The target was a DUF5640 domain-containing protein from Paenibacillaceae.

Target sequence: MSKLRALFMFIGILFAISGCTQKNEDLIIGNWVGDQASQKFGVIEELSQYNYLEITNTEVIIKNFVYLMQDNKMVMEFSDGEKQMKYELINKNHITINNKRYTIDLKKNEMTIKNENVELHYKKEGK

Starting minibinder sequence: MRRRRVRELIRYLAELAAENEGDAAYFLEQFIFYLKKSGGGPDDEGLGYYASIAVTFVSAEDAREIVDLVNEIFD

The two are predicted to dock like this:
């Protein structure tokens, strides 16, 4: 009798732990705000010329915004010229974006994408 | 309440300005000046101008914090 109760509590604990874990494929989906200070004019990395990522199951939409004061609030003002790029999570630490390979450090609300030329920091919007 | 938030923002900006040099420090210090001058009025063109430029020199995390404080102050 007591062994069966202990088993149920153990199984319940395992499900609770598993229910809190998210896969990178789920974590990456959303809108990500990049560091505006990291944009460099004349940089050879196209990704670094954009400070906003909209990531879906299959694509990254790269956009640019600035903060502007409008109607007593600082708001995001998006420029025209968004681009769509394909991406693939290769493993926990690697991603390709537009056929370029990057190291990725992906957390629930923070993401770092880097290679030999750039290190880009993102924070998830609405978090 | 609003004055306390303005002082908090000014303190935050001053710490950022002290960590920076050149244009970054200049625009952060001008942002501070216009916060003090305007009494927290968002309609001042200088306040919006310097705030918008100053946030381009800081991290995304600092920019978000500054934006949140500004929007809380003027809500």
């Amino acid at each position: 009798m007591s062994k069966l109760r202990a088993l149920f509590m153990f199984i319940g604990i395992l499900f609770a732990i598993s229910g809190c874990t998210q896969k990178n494929e789920d974590l990456i989906i959303g809108n990500w705000v990049g560091d505006q200070a990291s944009q460099k004019f004349g940089v050879i990395e196209e990704l670094s010329q954009y400070n906003y990522l909209e990531i879906t199951n299959t694509e990254v939409i790269i956009k640019n915004f600035v903060y502007l004061m409008q109607d007593n609030k600082m708001v995001m003002e998006f420029s025209d010229g968004e681009k769509q790029m394909k991406y693939e999570l290769i493993n926990k630490n690697h991603i390709t974006i537009n056929n370029k390979r990057y190291t990725i450090d992906l957390k629930k609300n923070e993401m770092t994408i880097k290679n030999e030329n750039v290190e880009l920091h993102y924070k998830k919007e609405g978090k | 309440m609003r004055r306390r938030r303005v002082r908090e923002l000014i303190r935050y900006l001053a710490e950022l300005a002290a960590e920076n040099e050149g244009d970054a420090a200049y625009f952060l210090e001008q942002f501070i000046f216009y916060l003090k001058k305007s009494g927290g009025g968002p309609d001042d063109e200088g306040l919006g101008y310097y705030a918008s430029i100053a946030v381009t020199f800081v991290s995304a995390e600092d920019a978000r914090e500054i934006v949140d404080l500004v929007n809380e102050i003027f809500d």

All structures and effects on binding described here were computed, and none has been tested by experiment.

The first variant put leucine in place of both Pro42 and Val67 of the binder. Pro42, in a loop, had rested against the target's Asn72, and Val67, in helix 4, against its Tyr67 and Met74. The pair was predicted to diminish binding sharply, and no reliable bound arrangement emerged. Leucine may have crowded the space that valine filled, though losing the rigid proline could also have mattered.

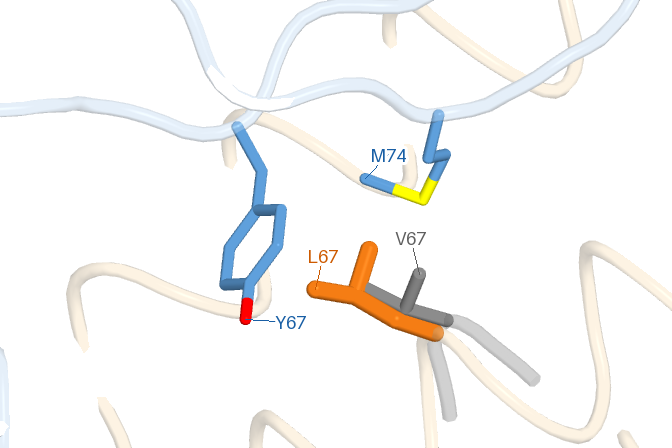
Leucine in place of Val67, overlaid on the earlier design's pose near target Tyr67 and Met74, with the old side chain gray, the new one orange and target residues blue. Throughout, dashed lines are the polar contacts of just the one model drawn; the discussion ignores those that don't recur across predictions.

Next came leucine in place of the binder's Phe74, a helix 4 residue that lay against Asn72 in a target loop. This variant outperformed the start in silico and became the best design so far. Leu74 kept that contact, added a backbone hydrogen bond to Asn72 and reached the target's Met69. Elsewhere, binder Ala60 met target Val33 and binder Asn71 settled against target Met74, while binder Val55 lost touch with Met74. The smaller hydrophobic side chain probably let the helix seat more snugly.

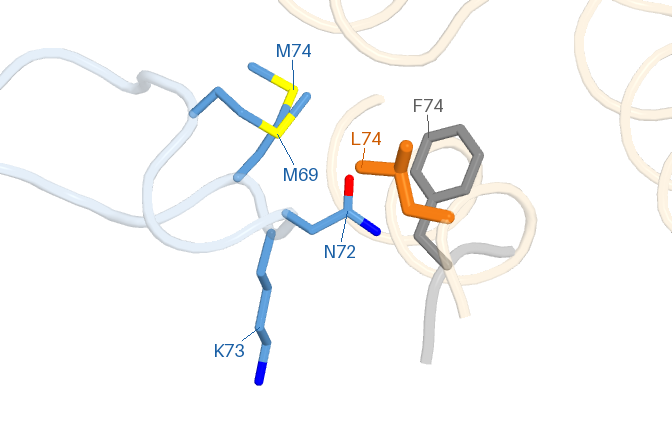
Leucine in place of Phe74, with target Met69, Asn72, Lys73 and Met74.

Tryptophan was then tried in place of the binder's Val55, which sat in helix 3 against target Tyr67, along with tyrosine in place of loop residue Ser59, which grazed target Asp35. The predicted effect was negative. Trp55 spread across the target's Gln36, Phe65, Val66 and Tyr67, and Tyr59 lay against Asp35 and Ala37. The extra contact brought no benefit, perhaps because one or both rings were awkward to accommodate.

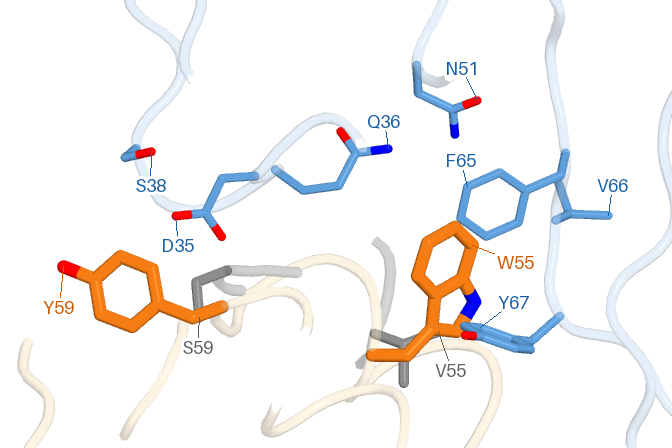
Tryptophan in place of Val55 and tyrosine in place of Ser59, with target residues including Asp35, Gln36, Phe65, Val66 and Tyr67.

Another variant had leucine in place of Ala63 and serine in place of Val67, both in the binder's helix 4. Ala63 had brushed target Tyr67, while Val67 touched both Tyr67 and Met74. This was a far poorer predicted binder, with no dependable placement on the target. Added bulk at 63, lost hydrophobic surface at 67, or both could have been responsible.

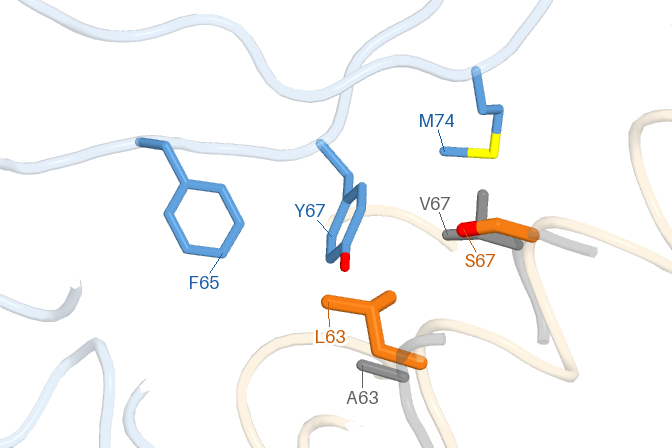
Leucine in place of Ala63 and serine in place of Val67, overlaid on the earlier pose with target Phe65, Tyr67 and Met74.

Phenylalanine in place of the binder's Ser52, in helix 3, was paired with tyrosine in place of Ala63. Both old residues had lightly touched target Tyr67, and Ser52 also skimmed Met74. The variant badly underperformed in silico, and its position on the target was uncertain. Light contact need not mean spare room, and either ring may have held the helices off the surface.

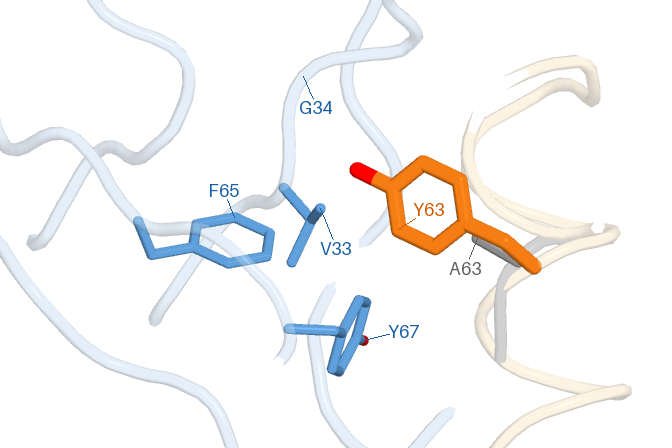
Tyrosine in place of Ala63, with target Val33, Gly34, Phe65 and Tyr67.

In the binder's helix 3, alanine went in place of Glu45, which had no consistent target contact, and threonine in place of Val55, which leaned on target Tyr67. Together they were predicted to boost binding, and both were carried forward. Ala45 made no steady contact either, Thr55 stayed on Tyr67, and binder Ser52 gained a hydrogen bond to the Tyr67 backbone. Threonine keeps valine's branched shape while adding a hydroxyl, which may suit a spot near a strand's polar backbone, but neither swap was tested alone.

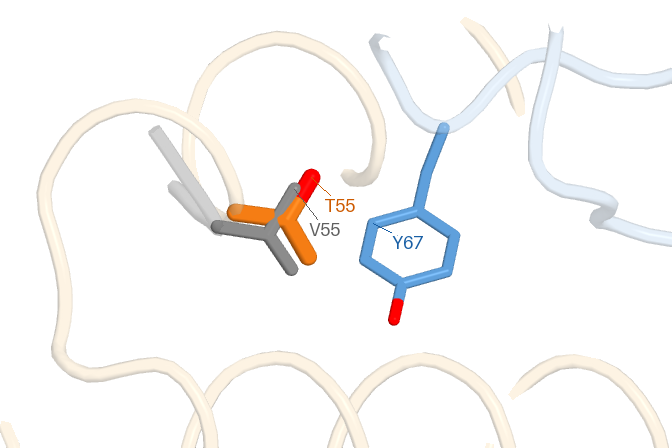
Threonine in place of Val55, beside target Tyr67.

Alanine in place of the binder's Val67 shortened the side chain lying against target Tyr67 and Met74. The predicted effect was strongly negative. Ala67 still touched Tyr67 but no longer reached Met74, so valine probably filled a hydrophobic space between the two. With the earlier leucine and serine variants, this suggested a narrow preference for size, although only alanine was tested by itself.

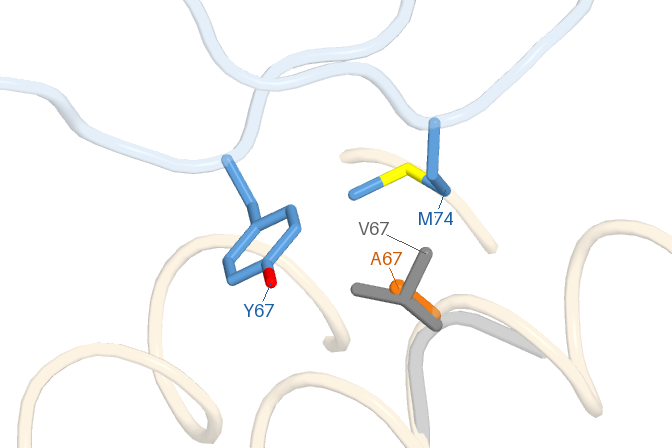
Alanine in place of Val67, with target Tyr67 and Met74.

The next swap was aspartate in place of Glu61, a residue in the binder's helix 4 that formed a salt bridge with target Lys123. Predicted binding was essentially unchanged, and the best design so far kept its glutamate. Asp61 made the same salt bridge, suggesting that the flexible lysine could meet an acid of either length.

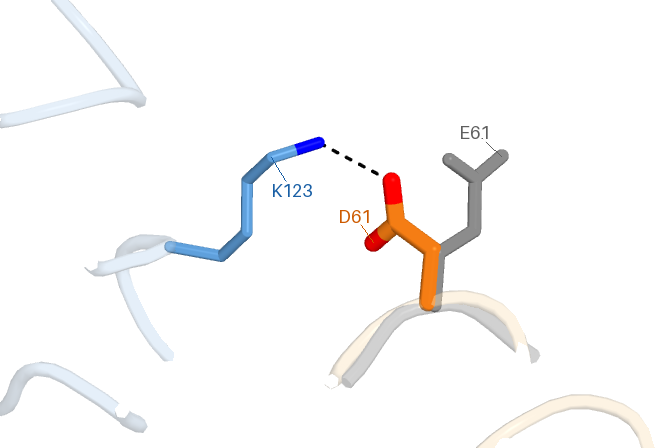
Aspartate in place of Glu61, beside target Lys123.

Phenylalanine was also tried in place of Glu61, the binder's charged partner for target Lys123. This variant underperformed in silico. The ring lay against the lysine, but the salt bridge was gone. Nonpolar contact seemed a poor substitute for a negative charge near that positive side chain.

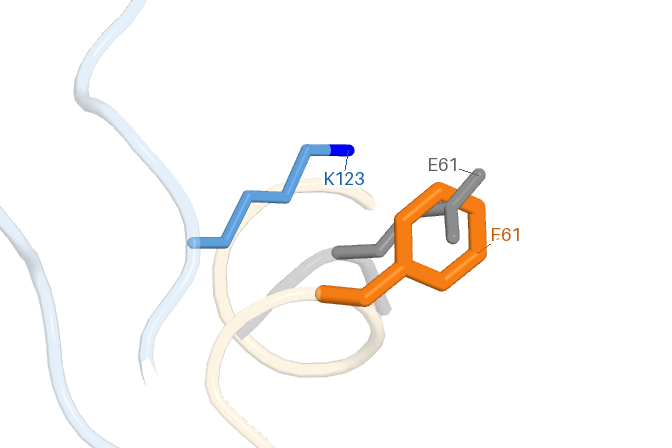
Phenylalanine in place of Glu61, beside target Lys123.

One variant combined alanine in place of Ser59, glutamate in place of Ala60 and lysine in place of Ala63, around the start of the binder's helix 4. Ser59 had grazed target Asp35, Ala60 had sat on Val33, and Ala63 on Tyr67. The combination was predicted to diminish binding greatly and gave no trustworthy bound structure. Long, charged side chains may not have fitted where the alanines sat, and Glu60 could have repelled Asp35, but the causes could not be separated.

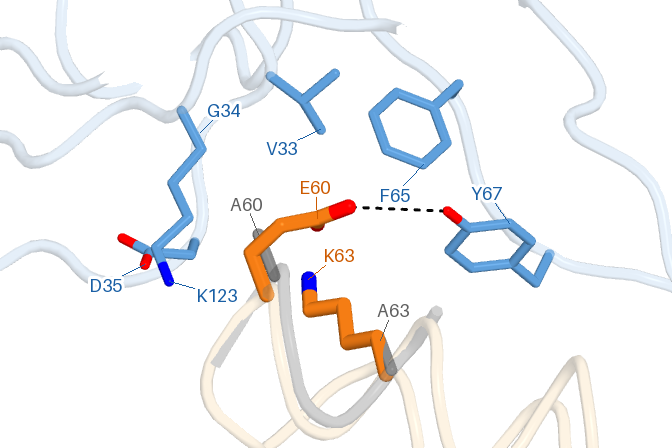
Glutamate in place of Ala60 and lysine in place of Ala63, with target residues including Val33, Asp35, Tyr67 and Lys123.

Isoleucine then went in place of both Gly48 and Asn71 of the binder, with phenylalanine in place of Leu74. Gly48, in helix 3, had skimmed target Met69 and Met74. Asn71 had touched Lys73 and Met74 and hydrogen-bonded to the Met74 backbone, while Leu74 contacted Met69 and Asn72. The result was a much poorer predicted binder that could not be placed with confidence. Isoleucine's side chain cannot hydrogen-bond, phenylalanine undid an earlier gain, and bulk at 48 may have added crowding.

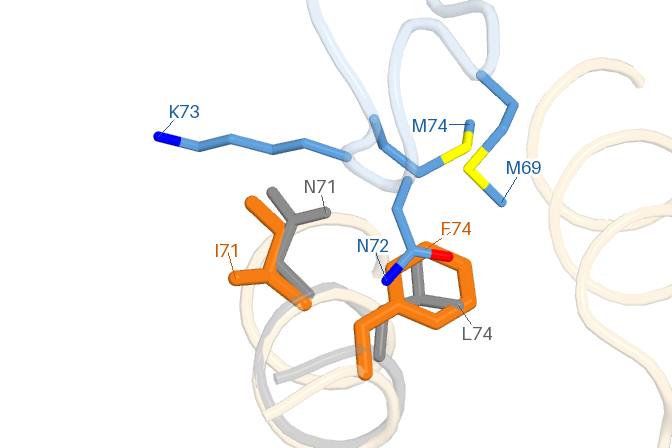
Phenylalanine in place of Leu74 and isoleucine in place of Asn71, overlaid on the earlier pose with target Met69, Asn72, Lys73 and Met74.

The following variant carried serine in place of the binder's Ala51, lysine in place of Glu61 and aspartate in place of Asn71. Ala51, in helix 3, had rested on target Met74, Glu61 had paired with Lys123, and Asn71 had engaged Lys73 and Met74. The predicted effect was large and negative. Ser51 only brushed Met74, and Lys61 hardly met Lys123. Asp71 kept the Lys73 contact and the hydrogen bond but no longer nestled against Met74. Like charges facing each other and looser packing around the methionine were both plausible causes.

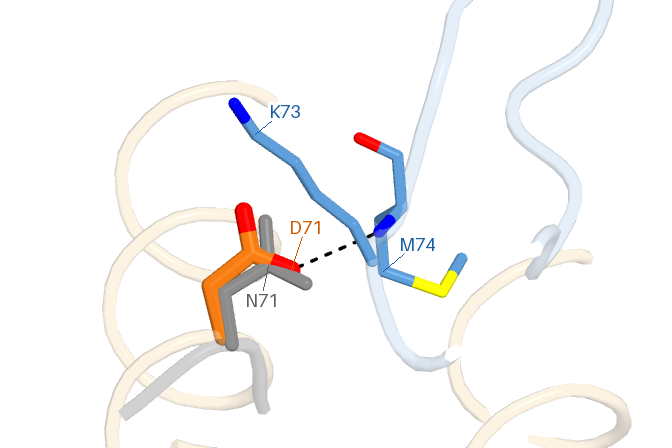
Aspartate in place of Asn71, with target Lys73 and Met74.

Glutamine in place of the binder's Asn71 lengthened the amide side chain that touched target Lys73 and Met74 and bonded to the Met74 backbone. It was predicted to diminish binding. Gln71 still touched Lys73 and hydrogen-bonded to the backbone at both Asn72 and Met74, yet lost the close packing against Met74. The shorter amide's fit apparently mattered more than an added hydrogen bond.

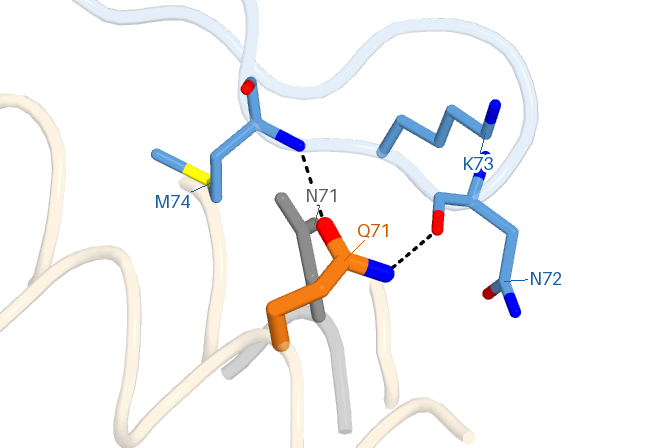
Glutamine in place of Asn71, with target Asn72, Lys73 and Met74.

Serine in place of the binder's Met1 came with glycine in place of Ser59 and aspartate in place of Glu61. Met1 had no regular target contact, Ser59 lightly touched Asp35, and Glu61 paired with Lys123. This was a better predicted binder, and it became the best design so far with all three swaps. The new residues made much the same contacts as the old, leaving the gain unexplained. Aspartate alone had been neutral, so glycine may have eased the loop into helix 4, but that remained a guess.

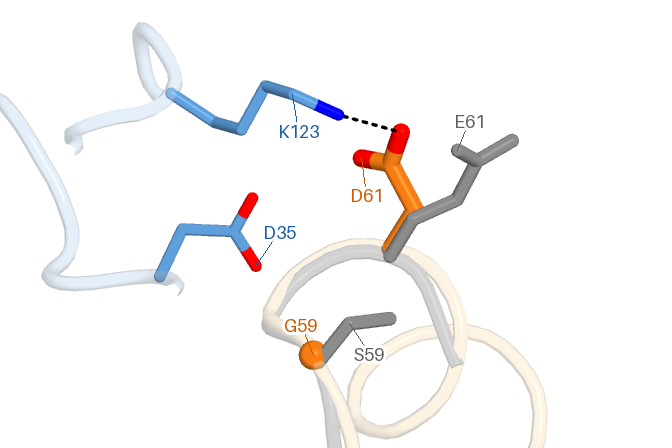
Glycine in place of Ser59 and aspartate in place of Glu61, with target Asp35 and Lys123.

The binder next received leucine in place of Thr55, valine in place of Ala63 and tryptophan in place of Asn71. Thr55 and Ala63 had both touched target Tyr67, and Asn71 had held Lys73 and Met74. In silico the variant underperformed by a wide margin, with no convincing bound arrangement. Each swap added bulk at an existing contact, so crowding was a likely cause, as was the loss of asparagine's amide.

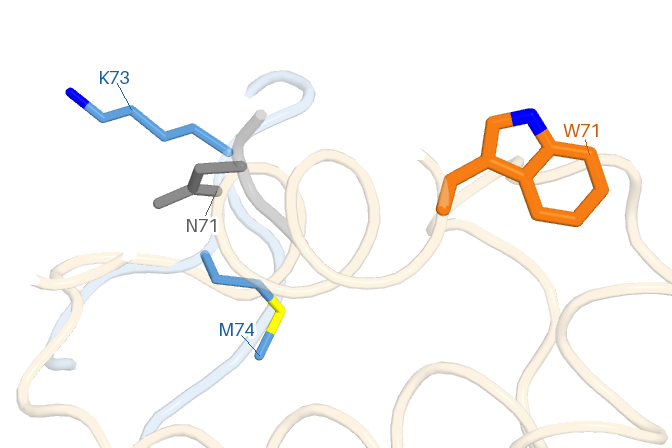
Tryptophan in place of Asn71, overlaid on the earlier pose with target Lys73 and Met74.

Proline was tried in place of the binder's Ala60, which by then touched target Val33, Asp35 and Lys123 and made a backbone hydrogen bond to Asp35. The predicted effect was negative. Pro60 touched the same residues but lost the hydrogen bond, probably because proline has no backbone NH to donate.

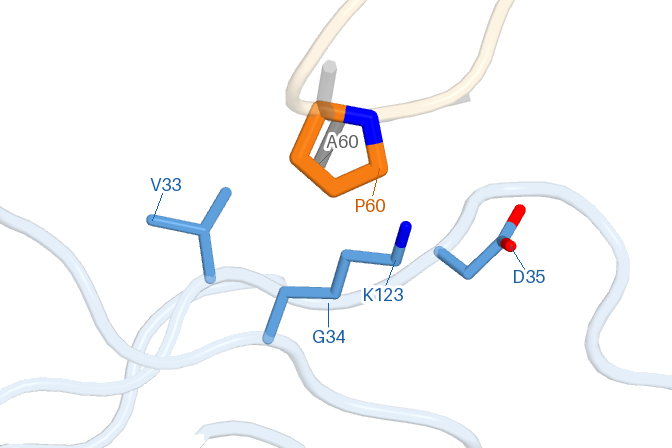
Proline in place of Ala60, with target Val33, Gly34, Asp35 and Lys123.

Alanine in place of the binder's Gly48 was combined with isoleucine in place of loop residue Val58. Gly48 had grazed target Met69 and Met74, whereas Val58 had no lasting contact. The variant performed about equally in silico and was not kept. Ala48 settled on Met69 and Ile58 brushed Asp35, so a methyl group seemed to fit at 48 without evident benefit.

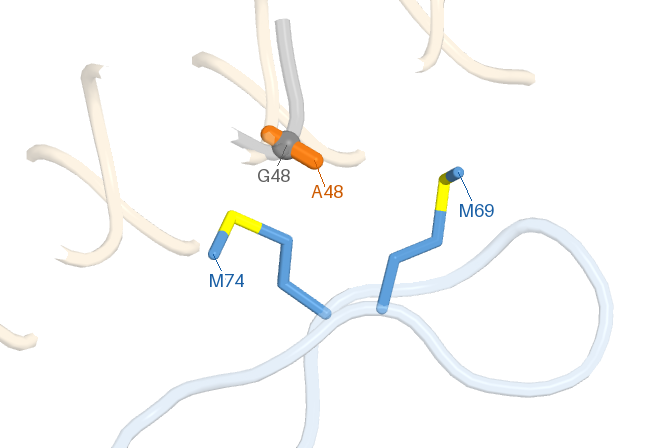
Alanine in place of Gly48, with target Met69 and Met74.

Alanine in place of Gly48 appeared again, now with lysine in place of the binder's Arg5 and asparagine in place of its Asp44. Arg5, in helix 1, had no steady target contact. In helix 3, Asp44 had skimmed target Met69 and Asn72, and Gly48 had skimmed Met69 and Met74. The predicted effect was neutral, and these swaps were also dropped. Lys5 made no steady contact, Asn44 hydrogen-bonded to Asn72, Ala48 rested on Met69, and binder Leu74 picked up target Lys73. These additions may have been too peripheral to matter.

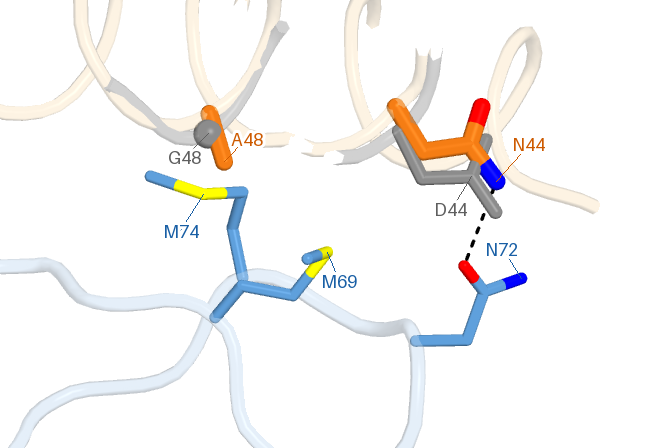
Asparagine in place of Asp44 and alanine in place of Gly48, with target Met69, Asn72 and Met74.

In the binder's helix 4, glutamate went in place of Asp61, the salt-bridge partner of target Lys123, and lysine in place of Arg64, which lightly touched target Tyr67. Predicted binding hardly moved, so the best design so far stood. Lys64 brushed Tyr67 as arginine had, and Glu61 lay against Lys123 without a salt bridge. An acid near the lysine may have been enough, even without a close pairing.

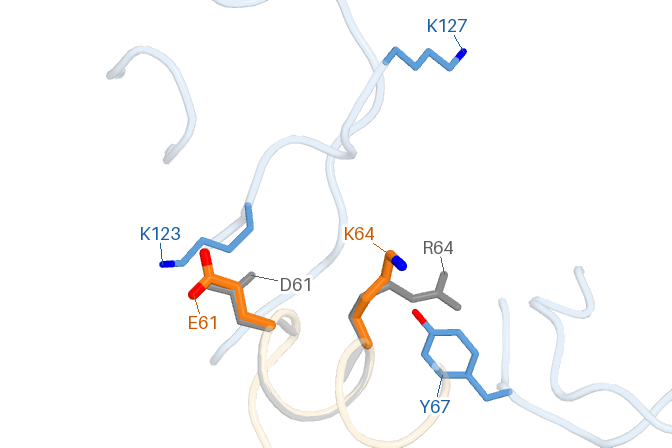
Glutamate in place of Asp61 and lysine in place of Arg64, with target Tyr67, Lys123 and Lys127.

The best design overall was the one carrying Ser1, Ala45, Thr55, Gly59, Asp61 and Leu74. It was a far better predicted binder than the start, with a confidently modeled interface.

Final sequence: SRRRRVRELIRYLAELAAENEGDAAYFLEQFIFYLKKSGGGPDDAGLGYYASIATTFVGADDAREIVDLVNEILD

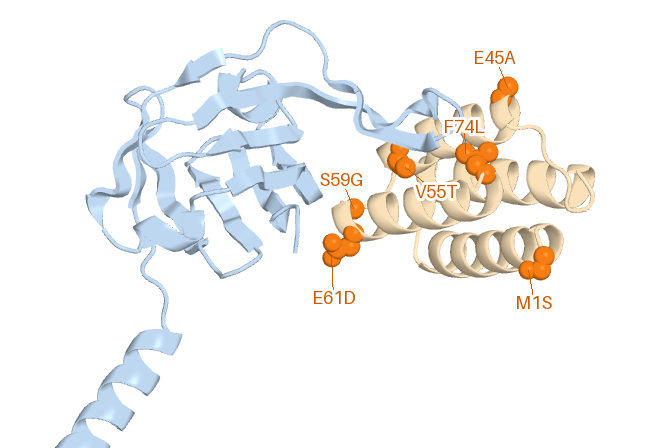
The whole final complex, with the target pale blue, the binder pale orange and side chains that differ from the start as orange spheres.

The predictions favored a close fit of binder helices 3 and 4 against the target's strands, using compact side chains. Around target Tyr67 and Met74, that meant valine at binder position 67, supported by Ala51, Thr55, Ala63 and Val70, with Ser52 bonding to the Tyr67 backbone. At one end of helix 4, they favored asparagine at 71 to pack on Met74 and bond to its backbone, and leucine at 74 against Met69 and Asn72. At the other, they favored alanine at 60, whose backbone could bond to target Asp35, and an acid of either length at 61 near target Lys123.

The predictions argued against shrinking binder Val67, lengthening Asn71, or using proline at 60 or phenylalanine at 61 or 74. Variants with bulkier residues at 52, 55 or 63 also fared poorly, though always alongside other swaps. On this target, the predictions favored preserving snug packing and backbone hydrogen bonds over simply adding contact.